A minibinder against the CRISPR-associated protein Cse2/CasB

The starting design is a helical minibinder of 93 residues, lying against the type I-E CRISPR-associated protein Cse2/CasB from Lactobacillaceae. All structures here are predictions, and every effect on binding is computed from them rather than measured.

Target: DISNDPTGRPTYAETAIYAALRCYAIHQQAVEESVYAQSFSKDKTKNPEGVTFFNALAGLRTNDETRVALDRRVQALLASRNLANTFKSITQLTRILKSSNRELKVDYARLAQDLFLFETSFEMANRICLKWGQQYYWQPSKEASNSEDKN

Starting design: MSKKFKFDFDLFKFDDDSDDDDVLDTVEDIIEEAPPSLKDKFKKLPKKNPEKYEELRKKFKDFINPDYGDIEKRIDGFYNFITYLFKVLADLQ

The two are predicted to dock like this:
Amino acid sequence: DISNDPTGRPTYAETAIYAALRCYAIHQQAVEESVYAQSFSKDKTKNPEGVTFFNALAGLRTNDETRVALDRRVQALLASRNLANTFKSITQLTRILKSSNRELKVDYARLAQDLFLFETSFEMANRICLKWGQQYYWQPSKEASNSEDKN
Amino acid sequence: MSKKFKFDFDLFKFDDDSDDDDVLDTVEDIIEEAPPSLKDKFKKLPKKNPEKYEELRKKFKDFINPDYGDIEKRIDGFYNFITYLFKVLADLQ
């Protein structure tokens, strides 16, 4: 546990908080309404107000002109286990989300939690990157078809 | 871990005085790039809404509590703190 490391290095929690708050601040610039909302709703009759960070990126994949470049950026991120490179990539992707002018609210608290878990062990980083990949490559028409079959 | 590559910032210093003032200063430094009105409102949180400030402070203290011996409890404490922090920031915006 390096959260209380007396050497002055940032703890895993501090780095995760910093990264998520920085991305939130970048996204929030010049936007009057909050860009943060939870990606989970306790009330099953209502859709969550926000989406996870990588689900938001998935929405940008509908633009054929930019999808290949976006996929390359995300694939490089998902292949990395270096925290600094991961943070840098997520920051760059935040700027892309902001410039797309989508009116999405992003669950930056979930992003912070993902980054915190990413730091805890190599095995957890692998699981987090898998989760991010599942969110990014989500295909709603395919899942909607499966859902309509049964419950 | 022979070579460290970290951001050069003085955020979230958990030194011998890590109390209420530390959490405000730390978050303010992190959100420096946010709109100035948000940063100003966050500075005034203890005066304008002491109930929200006290809850944020409690969650921060719970998160840094050294009695959390296992990683699962630290993860839960982190999530409780960070979720509430973003809720506060969103309400201020």

The binder's sixth helix runs along two helical stretches of the target, roughly Ala13 to Gln28 and Tyr108 to Leu117, presenting Ile75, Phe78, Tyr79, Ile82, Leu85, Phe86 and Leu89. At the end of the chain, Gln93 hydrogen-bonds to the backbone of the target's Val31 and Glu32. The binder's first and third helices add contacts, including a salt bridge from its Glu33 to the target's Arg22. Each candidate mutates the best design so far and is compared with it.

The first candidate has tryptophan in place of Phe86, and predicted binding is greatly reduced. The phenylalanine sits among the target's Ala20, Leu21, Tyr24, Tyr36, Tyr108 and Ala109. With tryptophan, the complex cannot be modelled reliably, so the new contacts are unknown. The larger ring may simply not fit this hydrophobic pocket.

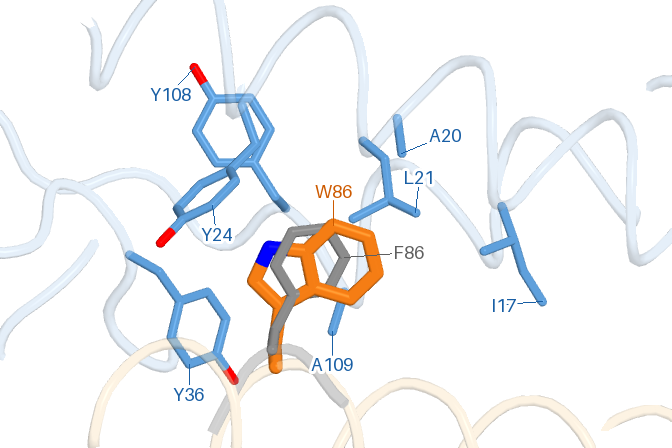
Tryptophan in place of Phe86 near the target's Leu21, Tyr24, Tyr36 and Tyr108, with the old side chain gray, the new one orange and target residues blue. The close-ups each come from a single predicted structure, whose polar contacts are dashed; the discussion ignores those that don't recur across predictions.

With alanine in place of Arg74, predicted binding is essentially unchanged. The arginine only grazes the target's Phe116, and alanine makes no lasting contact. Although the binder shifts, this long charged side chain appears to contribute little. The starting design stays in place.

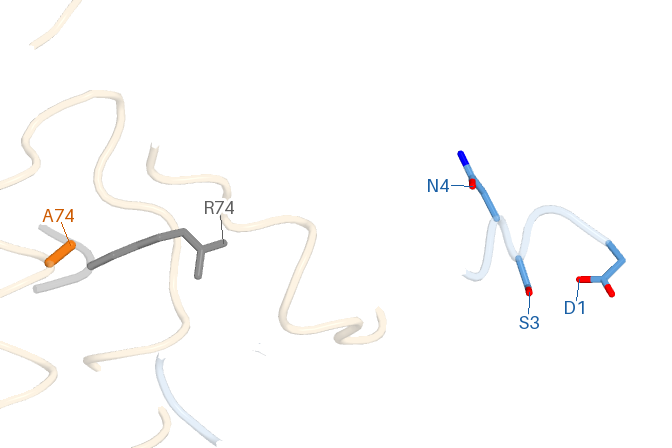
Alanine in place of Arg74, with the target's Asp1, Ser3 and Asn4.

Lysine in place of Phe12, together with leucine in place of Tyr79, reduces predicted binding. Phe12 rests against the target's Glu14 and Ile17, whereas lysine finds no stable partner. Leucine keeps the tyrosine's contact with the target's Gln113 but has no hydroxyl for the hydrogen bond to Arg110. Either loss could matter, and neither mutation is kept.

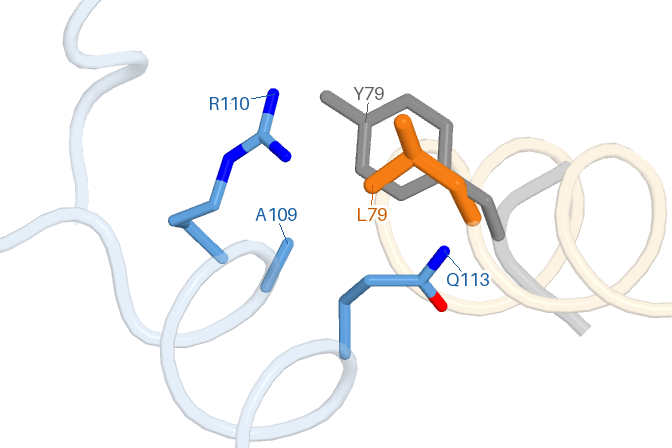
Leucine in place of Tyr79, beside the target's Ala109, Arg110 and Gln113.

The next candidate combines methionine in place of Phe14, leucine in place of Tyr79, tryptophan in place of Phe86 and phenylalanine in place of Leu89. Predicted binding is sharply reduced, and the binder's placement becomes uncertain. In the starting design, Phe14 brushes the target's Glu14 and Leu89 lies against its Tyr24. Tryptophan at 86 causes a large drop alone, so this result says little about the other mutations.

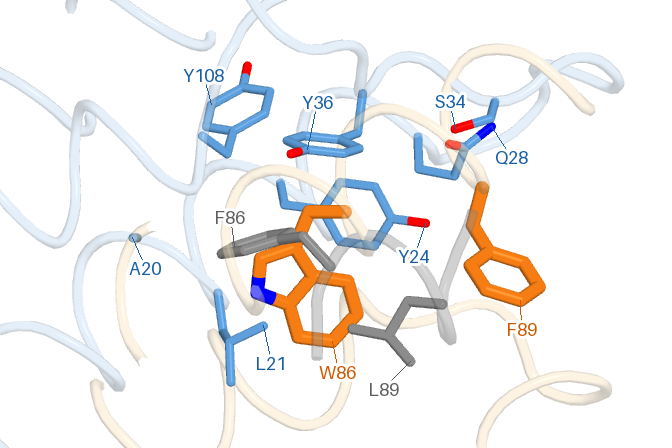
Tryptophan in place of Phe86 and phenylalanine in place of Leu89, laid onto the earlier pose near the target's Leu21, Tyr24 and Tyr36.

Leucine in place of both Phe5 and Ala34, phenylalanine in place of Leu85 and valine in place of Phe86 give greatly reduced predicted binding. No dependable arrangement emerges. The original Phe5, Ala34 and Leu85 touch the target's Ala84, Ala25 and Leu21, respectively. Valine could leave the pocket around position 86 underfilled, which would suggest a narrow size preference there, but its effect is not isolated.

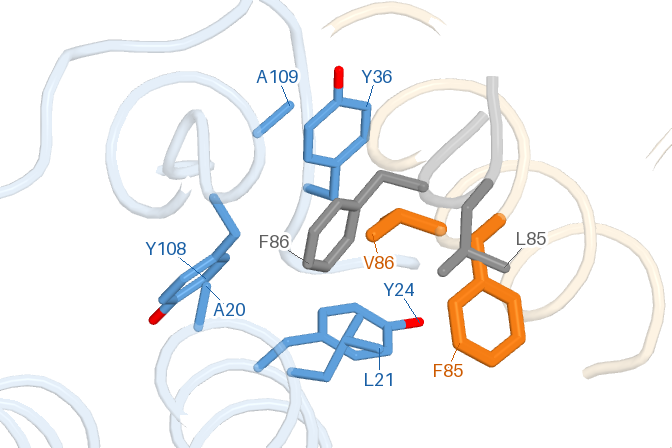
Valine in place of Phe86 and phenylalanine in place of Leu85, near the target's Leu21, Tyr24 and Tyr108.

Another candidate carries phenylalanine in place of Leu11, asparagine in place of Ile71, lysine in place of Phe78 and methionine in place of Gln93. Predicted binding is reduced, again without a trustworthy model of the complex. Leu11 and Ile71 have little or no contact to lose, but Phe78 nestles among the target's Ala13, Ile17, Ala112, Gln113 and Phe116. A charge in that largely nonpolar site is probably costly, and methionine lacks the amide with which Gln93 binds the target's backbone. The blame cannot be apportioned, and the starting design remains the best design so far.

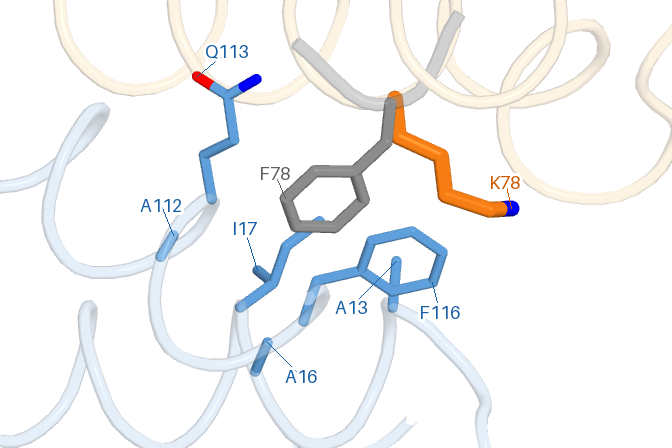
Lysine in place of Phe78, among the target's Ala13, Ile17, Ala112 and Phe116.

With serine in place of Ala90, predicted binding is improved. Alanine only skims the target's Tyr24, Ser34 and Tyr36, while serine hydrogen-bonds to Ser34 and settles against Tyr36. A small hydroxyl seems to suit this polar edge, gaining a partner with little added bulk. This becomes the best design so far.

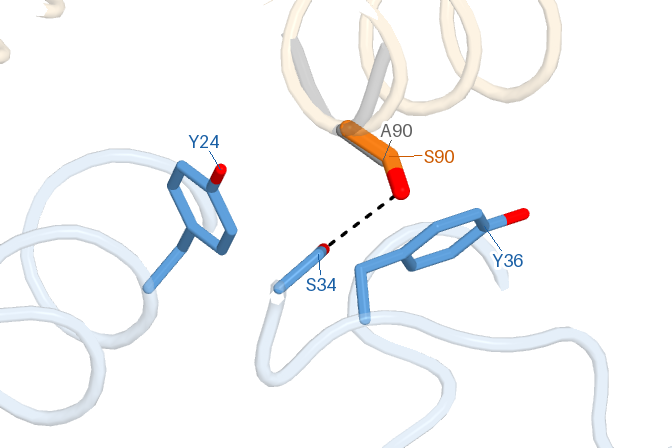
Serine in place of Ala90, with the target's Tyr24, Ser34 and Tyr36.

Tyrosine in place of Phe78 greatly reduces predicted binding. The ring still meets the target's Ile17, Ala112 and Phe116, trades Gln113 for Ala13, and adds a hydrogen bond to the backbone of Ala112. These contacts do not explain so large a drop. One inference, consistent with the lysine candidate, is that the site tolerates polar groups poorly, even when they find a partner. Phe78 stays.

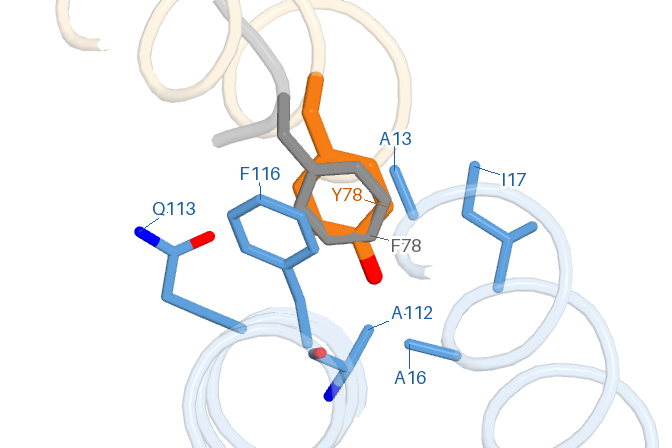
Tyrosine in place of Phe78, near the target's Ile17, Ala112, Gln113 and Phe116.

Histidine in place of Thr83 leaves predicted binding about the same. Threonine hardly reaches the target's Tyr36 and Ala109, while histidine hydrogen-bonds to Tyr36 and leans on Gln38. The binder also moves, gaining some contacts and losing others, which may cancel the benefit. The mutation is not carried forward.

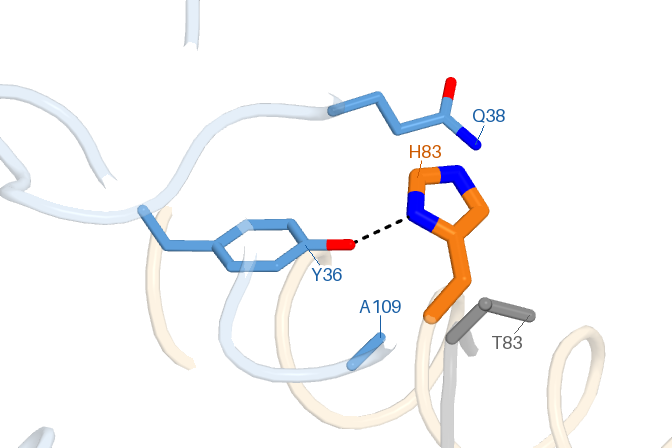
Histidine in place of Thr83, with the target's Tyr36, Gln38 and Ala109.

When phenylalanine in place of Ile30 is paired with leucine in place of Ile75, predicted binding is improved. The ring keeps the isoleucine's contacts with the target's Tyr18 and Leu21 and extends to Glu14 and Ile17. Position 75 touches the target's Phe116 and Leu117 as before. Broader coverage from position 30 is a plausible cause, though untested alone. Both mutations enter the best design so far.

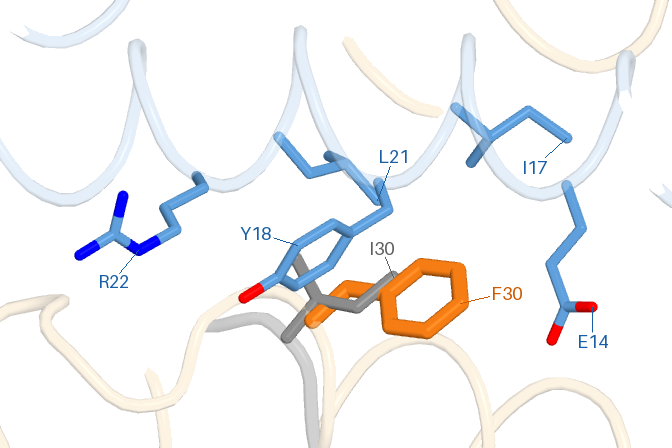
Phenylalanine in place of Ile30, against the target's Glu14, Ile17, Tyr18 and Leu21.

Leucine in place of Tyr79, now on its own, reduces predicted binding. Both side chains touch the target's Gln113, and the tyrosine no longer bonds to Arg110 in this background, so local contacts offer no explanation. The binder does shift, drawing its Phe12 and Phe30 away from the target's Glu14. A longer side chain with a polar end may hold this position better, and tyrosine is retained.

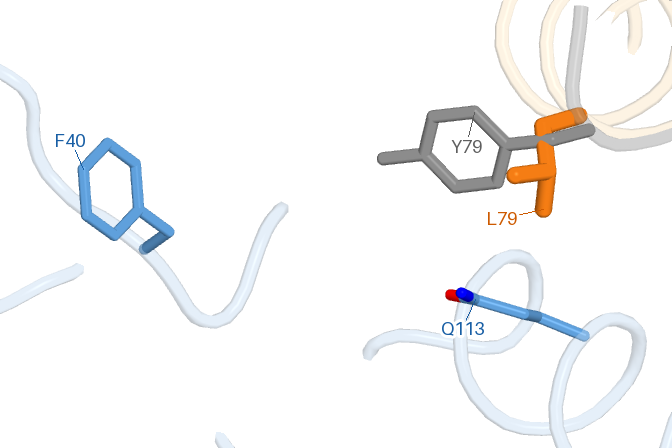
Leucine in place of Tyr79, with the target's Phe40 and Gln113.

Predicted binding is reduced with leucine in place of Phe9 and methionine in place of Leu38. Neither residue at position 9 holds on to the target, and methionine meets the target's Tyr24 just as leucine does. The binder moves, and its Glu33 loses contact with the target's Ile26 and Gln29, so the effect may be indirect. Both mutations are dropped.

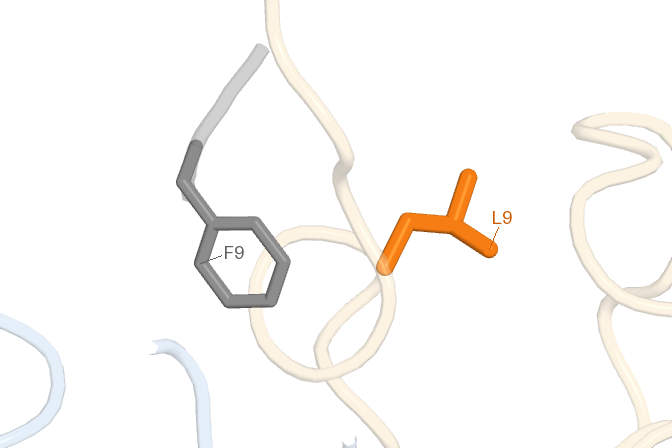
Leucine in place of Phe9, with the old binder laid onto the new pose and no target residue close enough to draw.

Lysine in place of the binder's Glu33 improves predicted binding. The glutamate forms salt bridges with the target's Arg22 and Arg95. After the charge reversal the binder resettles, with lysine pairing with the target's Glu14 and lying against Tyr18, which also gains a hydrogen bond from the backbone of the binder's Phe30. The gain may come from this new seating as much as from the new charge pair. Lys33 joins the best design so far.

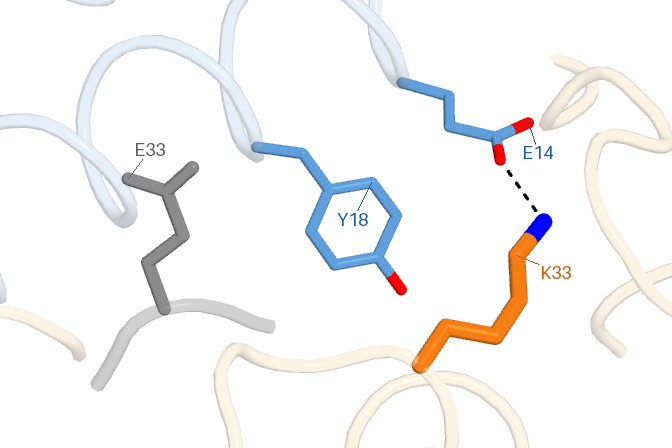
Lysine in place of Glu33, with the old binder laid onto the new pose beside the target's Glu14 and Tyr18.

Histidine in place of Thr83 returns in this background, and predicted binding is essentially unchanged. Threonine's contact with the target's Ala109 gives way to the same Tyr36 hydrogen bond and Gln38 contact as before. Gains and losses elsewhere again seem to balance, and threonine stays.

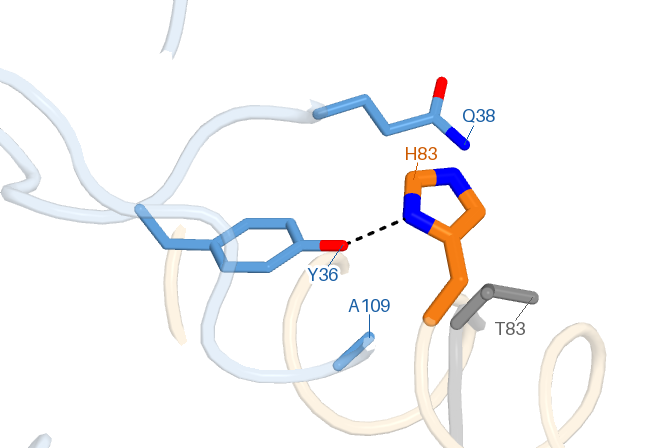
Histidine in place of Thr83, near the target's Tyr36, Gln38 and Ala109.

With leucine in place of Lys6, methionine in place of Phe30, phenylalanine in place of Leu75 and arginine in place of Tyr79, predicted binding is improved. Leu6 reaches the target's Ala84, where lysine made no sustained contact. Met30 keeps the contacts with the target's Ile17 and Tyr18, and Arg79 keeps the one with Gln113. Phe75 spreads from the target's Phe116 to Gln113 and Leu117, and as the binder shifts, its Ile71 reaches Phe116 and Thr120. Added hydrophobic coverage may explain the gain, though no single mutation can be credited. All are kept.

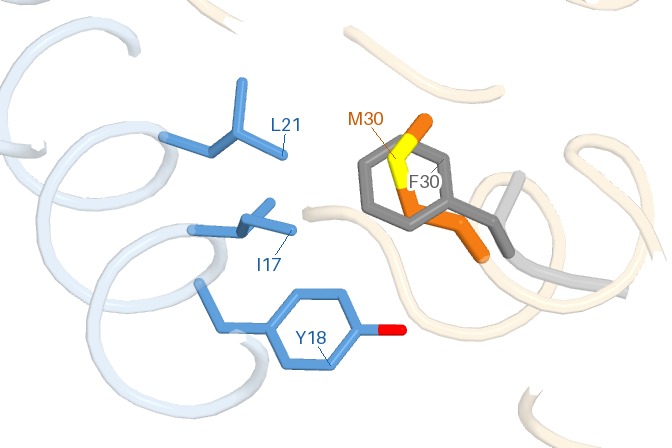
Methionine in place of Phe30, with the target's Ile17, Tyr18 and Leu21.

That candidate is the best overall, with a confidently modelled interface and greatly improved predicted binding over the start. It carries Leu6, Met30, Lys33, Phe75, Arg79 and Ser90.

Final design: MSKKFLFDFDLFKFDDDSDDDDVLDTVEDMIEKAPPSLKDKFKKLPKKNPEKYEELRKKFKDFINPDYGDIEKRFDGFRNFITYLFKVLSDLQ

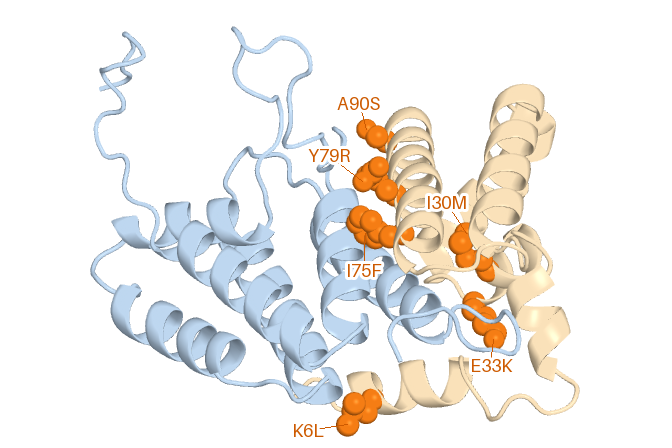
The whole final complex, with the target pale blue, the binder pale orange and side chains that differ from the start as orange spheres.

The predictions favor a binder whose sixth helix carries the interface: phenylalanines at 78 and 86 in the target's nonpolar pockets, Ile82 between them, and a hydrophobic residue at 75 over the target's Phe116. At the polar edge, they favor serine at 90 to bond with the target's Ser34, while the best design retains Gln93 against the nearby backbone. They also favor a sizeable hydrophobic side chain at 30 and lysine at 33, both by the target's Tyr18, although the lysine's salt bridge is absent from the final model. They weigh against polar groups at 78, tryptophan and possibly small residues at 86, and leucine at 79. An extra hydrogen bond is not enough by itself, as Tyr78 and His83 show.